Designing a minibinder against Streptococcus guanine deaminase

The starting design is a 69-residue minibinder that lays two helices against guanine deaminase from Streptococcus. All structures and binding outcomes here are computed predictions, not measurements.

Target sequence: MDNEYMQKAIEEAYEGIKKGDGGPFGAVVVKDGKIIASGHNMVLAHHDPTAHGEVTAIRAACQMLSTYDLSGTSLFTTGEPCPMCLAACLWANIDKVYYGCTIADNAMIGFRDQRFDELMGGRKNLPEDYLVQLGHDDCLKLFKDYQNMQHNLY

Starting design: RPLTDAERETVMDLANEILVELKGDFQREALRVLLQAVQAVRAHGQPERRFGAVRARIRELKREQRAAQ

Target residues are always identified as such below; all others belong to the binder. Helix 1 runs beside a target strand, where Asn16 hydrogen-bonds to the backbone of target Ile35, and Met12, Ala15 and Leu19 gather around target Ile36. Glu9 and Asp13 form salt bridges with target Lys34. Val11, together with Leu34 and Leu35 from helix 2, rests against target Met64, while Lys23 in the connecting loop pairs with target Glu11. Each candidate is made from, and compared with, the best design so far, called the parent.

1. Leu31Phe + Val38Trp reads as a large predicted loss in affinity. In the parent, both helix 2 residues graze target Met64, and Val38 also grazes target Ser66. The candidate has no reliable bound arrangement, so its contacts are unknown. The aromatic rings may be too bulky here, but their effects cannot be separated. The parent stays.

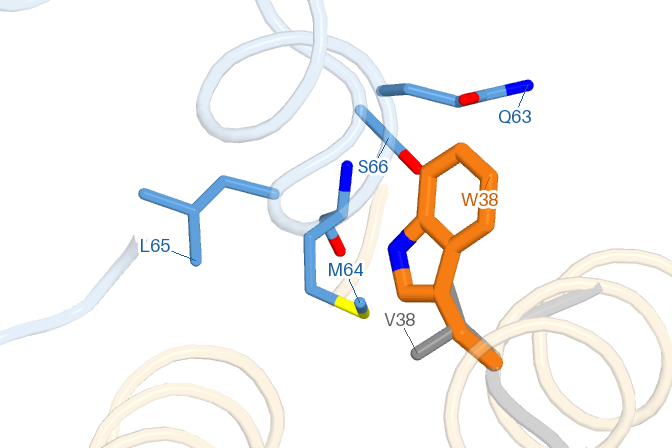
Val38Trp laid onto the parent's pose, with the old side chain gray, the new one orange, and target Gln63, Met64, Leu65 and Ser66 blue. These views use one predicted model apiece and draw its polar contacts as dashes; the text follows the consensus of the predictions, so the two can differ.

2. The predicted effect of Val11Ile + Asn16His on binding is strongly unfavorable. Val11 normally sits against target Met64 and Leu65, while Asn16 hydrogen-bonds to the target strand. No dependable complex emerges. A histidine ring may fail to reproduce the amide's geometry, or the longer isoleucine may crowd its neighbors. Neither is kept.

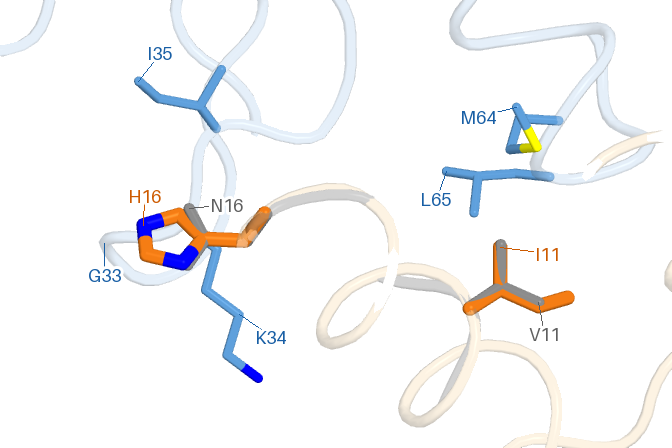
Val11Ile + Asn16His laid onto the parent's pose, near target Lys34, Ile35, Met64 and Leu65.

3. When Val20Tyr is modeled, the complex is greatly destabilized. Val20, on helix 1, hydrogen-bonds to target Lys8 through its backbone, which tyrosine could in principle also do. That contact does not explain the loss, and the candidate's placement is too uncertain to reveal a cause. Valine stays.

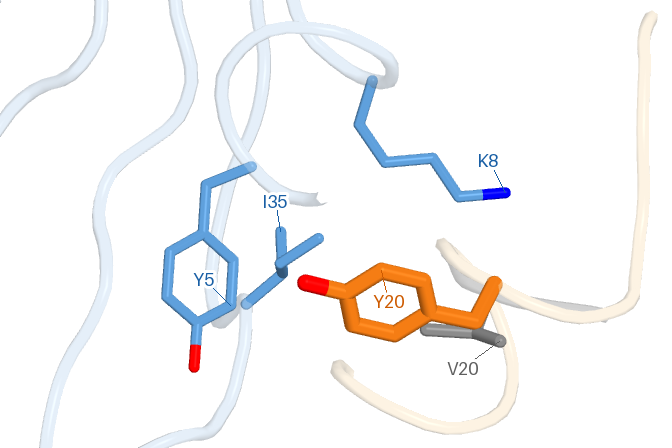
Val20Tyr overlaid on the parent's pose, with target Tyr5, Lys8 and Ile35.

4. For Ala15Trp, expect a steep drop in affinity. The methyl group of Ala15 meets target Ile36 from the middle of helix 1's binding face. With tryptophan, the binder finds no convincing position, plausibly because the large indole holds the helix away from the strand. The substitution is dropped.

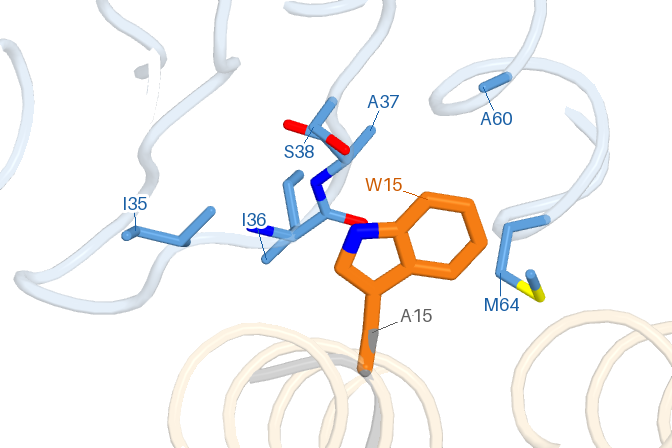
Ala15Trp laid onto the parent's pose, beside target Ile35 through Ser38, Ala60 and Met64.

5. The computed effect of Lys23Ser on binding is essentially null. In the loop, Lys23 forms a salt bridge with target Glu11 but also lies near the positive target Lys8. Serine makes no lasting contact, so losing an attraction and a repulsion together may roughly cancel. The parent is retained.

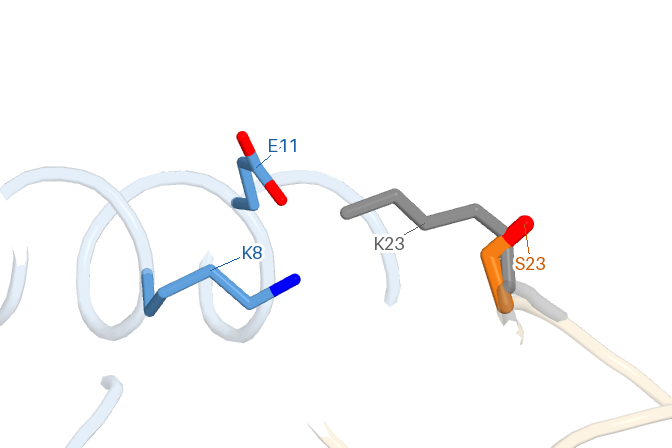
Lys23Ser with target Lys8 and Glu11.

6. Modeling Val20Gln leaves the complex much less stable. The parent's backbone hydrogen bond to target Lys8 cannot be assessed in this poorly defined complex. Since glutamine and tyrosine both fare badly, a compact, nonpolar side chain may matter here for reasons the contacts do not show. Val20 remains.

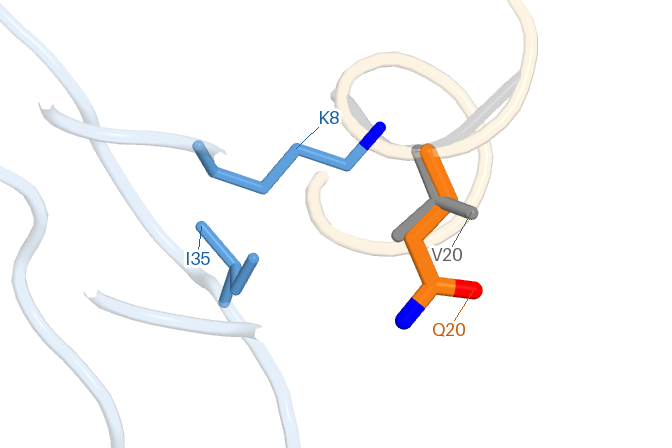
Val20Gln overlaid on the parent's pose, near target Lys8 and Ile35.

7. The prediction for Met12Asn is a large loss in affinity. From helix 1, Met12 reaches target Lys31, Ile36 and Leu65, spanning the strand region and the neighboring helix. The candidate cannot be placed with confidence. Short, polar asparagine probably cannot cover this largely nonpolar patch, and methionine stays.

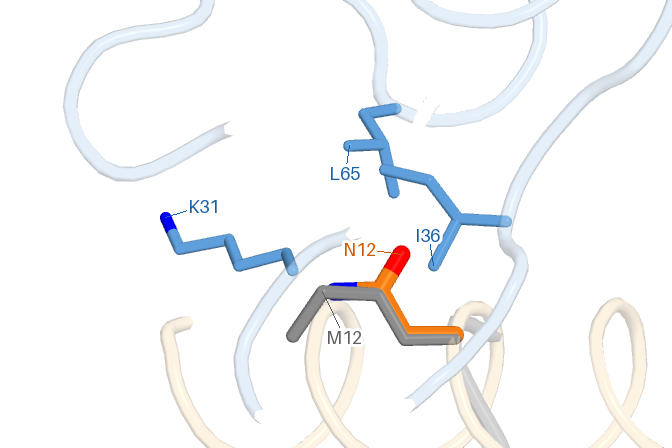
Met12Asn laid onto the parent's pose, among target Lys31, Ile36 and Leu65.

8. Gln27Arg + Gln39Arg has a favorable predicted effect on binding. On helix 2, Gln27 only brushes target Glu12 and Ser38, whereas Arg27 forms salt bridges with target Glu11 and Glu12, despite the like charge of target Lys8 nearby. Position 39 makes no steady contact before or after. Elsewhere, Arg8 loses its hydrogen bond to the backbone of target Ser66, and Lys23 is no longer close to target Lys8. The new salt bridges are a plausible explanation, though neither substitution is tested alone. Both carry forward into the new parent.

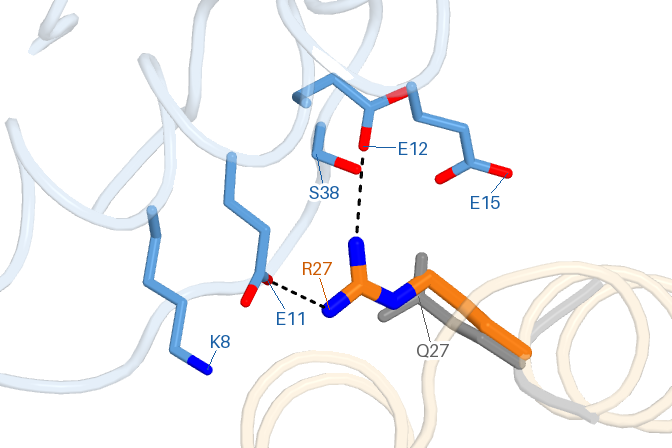
Gln27Arg with target Lys8, Glu11, Glu12, Glu15 and Ser38.

9. When Leu31Val is modeled, the stability of the complex is about the same. Valine, like leucine, only skims target Met64. Met12 gains contact with target Lys34, while Val11 loses contact with target Leu65. Position 31 appears to tolerate a smaller aliphatic group, but with no gain, the parent keeps leucine.

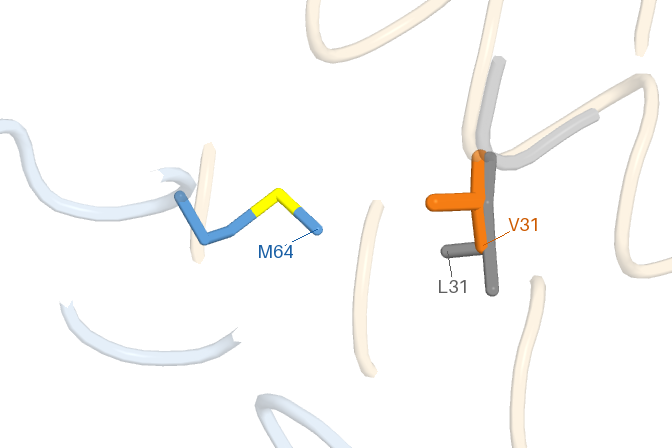
Leu31Val beside target Met64.

10. Met12Ile + Val38Met is expected to cost a great deal of affinity. Ile12 keeps methionine's partners and adds target Lys34. Met38 settles against target Met64, which valine only grazes, and Ala15 reaches that residue too. However, Val11 parts from target Leu65 and Arg42 from target Ser66. Branching at position 12 or extra length at 38 may disturb the fit; added contacts need not mean a better interface. Both substitutions are dropped.

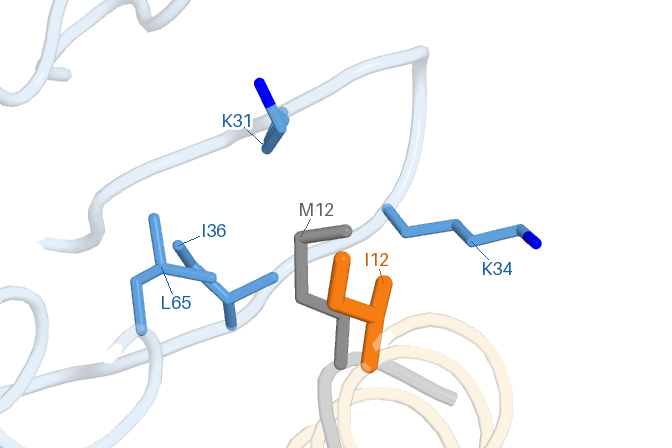
Met12Ile among target Lys31, Lys34, Ile36 and Leu65.

11. The computed effect of Ala15Tyr on binding is highly unfavorable. A phenol ring replaces the methyl against target Ile36, and no trustworthy arrangement results. Together with the tryptophan result, this suggests that the helix lies too close to the strand to admit an aromatic group. Ala15 stays.

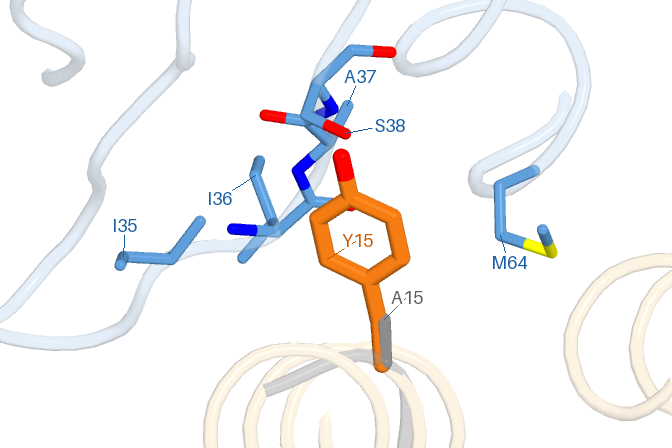
Ala15Tyr overlaid on the parent's pose, with target Ile35 through Ser38 and Met64.

12. With Arg27Lys + Leu31Pro, the modeled complex is severely destabilized. Lysine retains the charge that pairs with target Glu11 and Glu12, but the structure is too uncertain to say whether those bridges survive. Proline replaces a light contact with target Met64 and, lacking a backbone NH, may distort helix 2. Lysine cannot be judged separately, and the parent stands.

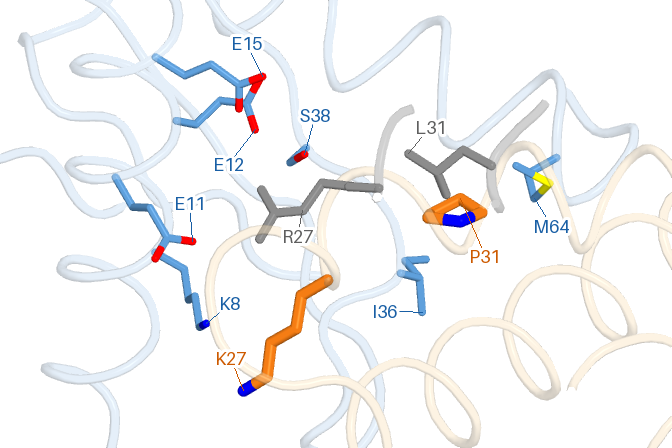
Arg27Lys + Leu31Pro laid onto the parent's pose, near target Glu11, Glu12, Glu15, Ile36 and Met64.

13. For Arg8Trp + Arg28Asp, the prediction is no real difference in affinity. On helix 1, Trp8 keeps arginine's contact with target Leu65, hydrogen-bonds to that residue's backbone and reaches target Lys31. On helix 2, Asp28 gives up a salt bridge with target Glu15 and faces it as a like charge, but escapes arginine's repulsion from target Lys19. Arg27 picks up target Glu15 and moves clear of target Lys8. Gains and losses may balance, and the parent is unchanged.

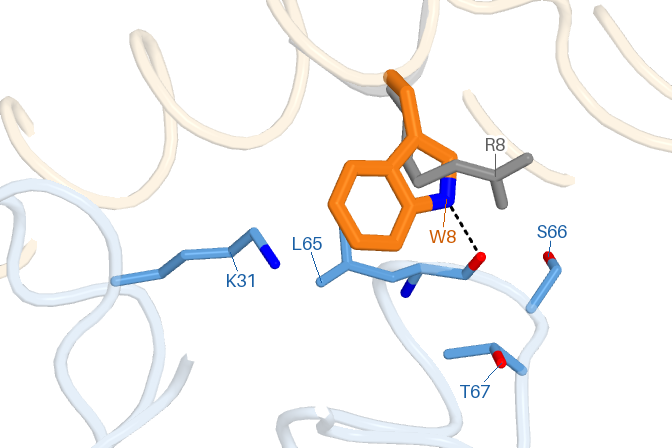
Arg8Trp with target Lys31, Leu65, Ser66 and Thr67.

14. Leu31Phe has a strongly unfavorable predicted effect on binding. The ring presses against target Met64, which leucine hardly reaches, while Val20 loses its backbone hydrogen bond to target Lys8. Extra bulk may shift the binder at the expense of contacts elsewhere, consistent with the tolerance for valine. Phenylalanine could therefore also contribute to the loss in candidate 1. Leu31 stays.

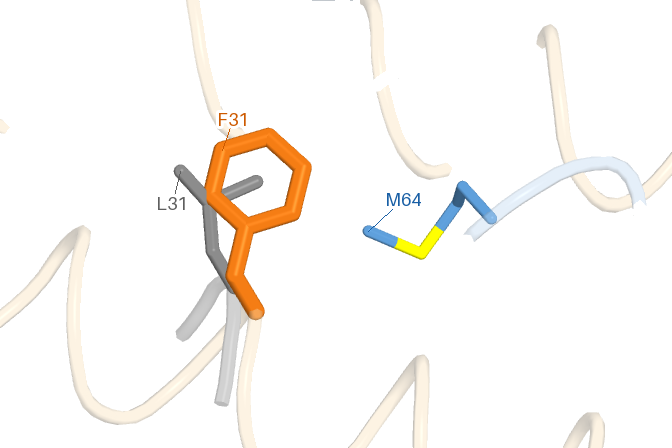
Leu31Phe beside target Met64.

15. Modeling Leu35Lys leaves the complex about as stable as before. Leu35, on helix 2, lies against target Gln63 and Met64. Lysine keeps only the latter contact, probably through the hydrocarbon part of its side chain, and Arg42 gains a hydrogen bond to target Ser66. The substitution is tolerated but not carried forward.

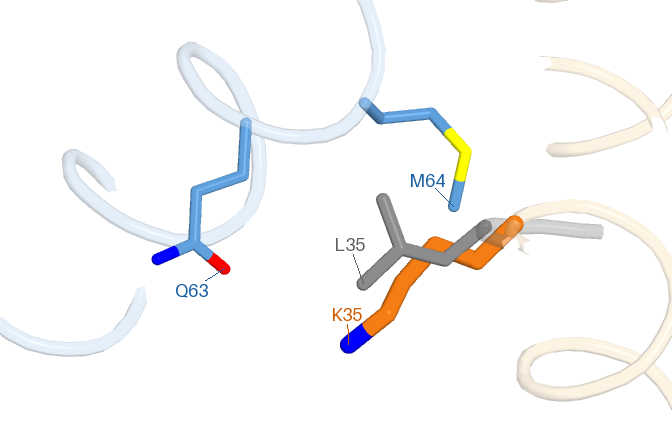
Leu35Lys with target Gln63 and Met64.

16. Arg27Gln + Arg42Val reads as a major predicted loss in affinity. These helix 2 substitutions remove the charge that pairs with target Glu11 and Glu12 and shorten the side chain that reaches target Ser66. No clear binding mode remains. Losing the salt bridges is a plausible cause, but Val42 may share responsibility. Both arginines stay.

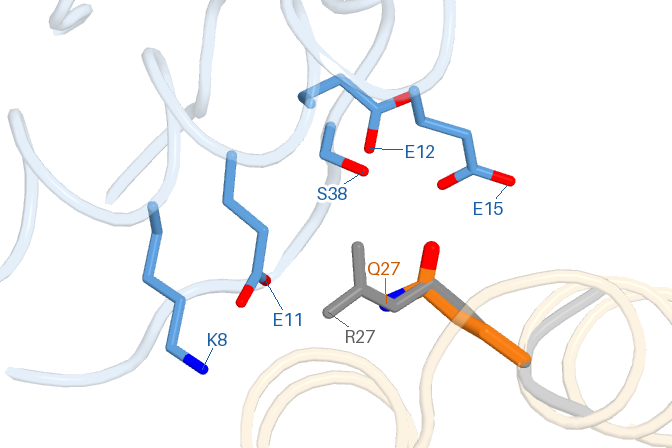
Arg27Gln laid onto the parent's pose, with target Lys8, Glu11, Glu12, Glu15 and Ser38.

17. The predicted effect of Leu19His on binding is favorable. Leu19, on helix 1, lies across target Ile35, Ile36 and Ala37. Histidine gives up target Ile36 but keeps the others, hydrogen-bonds to target Ser38, and makes a backbone hydrogen bond to target Lys8 in place of Val20's. Elsewhere, the backbone of loop residue Gly24 bonds to target Glu15, Met12 gains target Lys34, and Val11 loses target Leu65. An imidazole can both pack and hydrogen-bond, which may suit this spot where the strand turns from nonpolar to polar. This candidate becomes the parent.

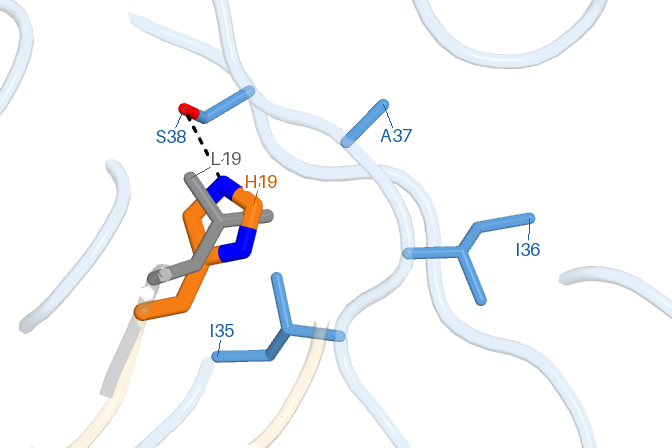
Leu19His along target Ile35, Ile36, Ala37 and Ser38.

18. When Asp13Asn + Arg27Ala is modeled, the complex is greatly destabilized. On helix 1, Asn13 replaces the salt bridge to target Lys34 with a hydrogen bond. Ala27 loses the bridges to target Glu11 and Glu12 and has no stable partner, and Gly24 releases target Glu15. New contacts, from Arg8 to the backbone of target Leu65 and from His19 to target Lys8, apparently do not compensate. Lost charge pairing is the likely cause, though the share of each site is unknown. The parent stays.

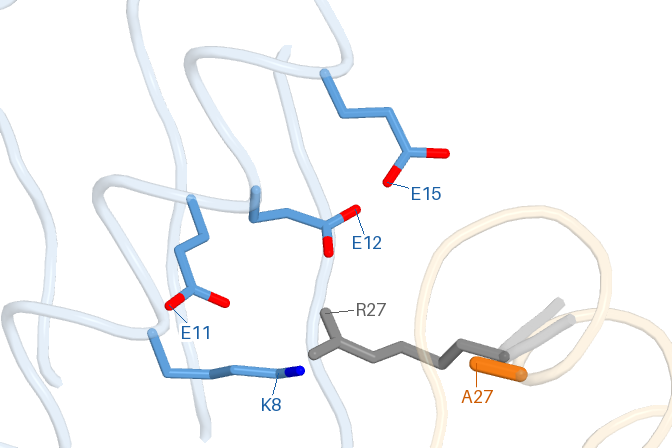
Arg27Ala with target Lys8, Glu11, Glu12 and Glu15.

The best design overall is candidate 17, which carries Leu19His + Gln27Arg + Gln39Arg. It is predicted to bind far better than the starting design, and its interface is modeled with confidence.

Final design: RPLTDAERETVMDLANEIHVELKGDFRREALRVLLQAVRAVRAHGQPERRFGAVRARIRELKREQRAAQ

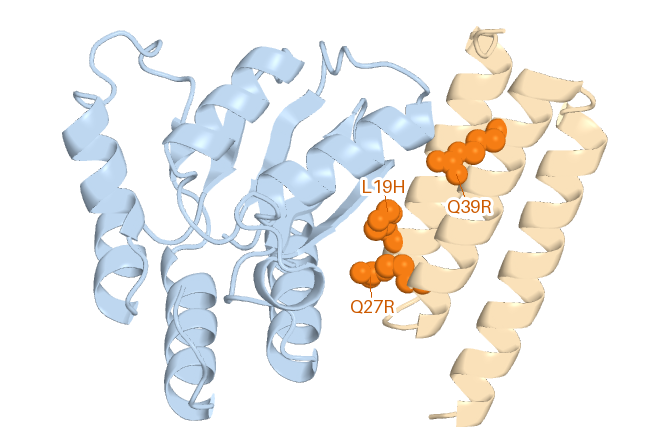
The final complex, with the target pale blue, the binder pale orange, and the side chains introduced by Leu19His + Gln27Arg + Gln39Arg as orange spheres.

What does this target want from a binder? The predictions favor a helix held close to the target strand from Lys34 to Ser38. That means a long, nonpolar Met12 spanning target Ile36 and Leu65, a small Ala15, and a His19 that combines packing with a hydrogen bond. Asn16 supplies hydrogen bonds to the strand's backbone, and compact valine is preferred at position 20. Val11, Leu34 and Leu35 cover target Met64, with a modest aliphatic residue beside them at position 31.

Around this core, the predictions favor complementary charge: Arg27 facing target Glu11 and Glu12, and Glu9 and Asp13 facing target Lys34. The evidence for positions 13, 16 and 27 comes from paired substitutions, and that for Glu9 and Leu34 from contacts alone. Serine at 23, valine at 31 and lysine at 35 are tolerated. The predictions argue against aromatic bulk at 15 or 31, a short polar residue at 12, and tyrosine or glutamine at 20, and, less directly, against proline within helix 2 or removing the salt bridges at 13 and 27.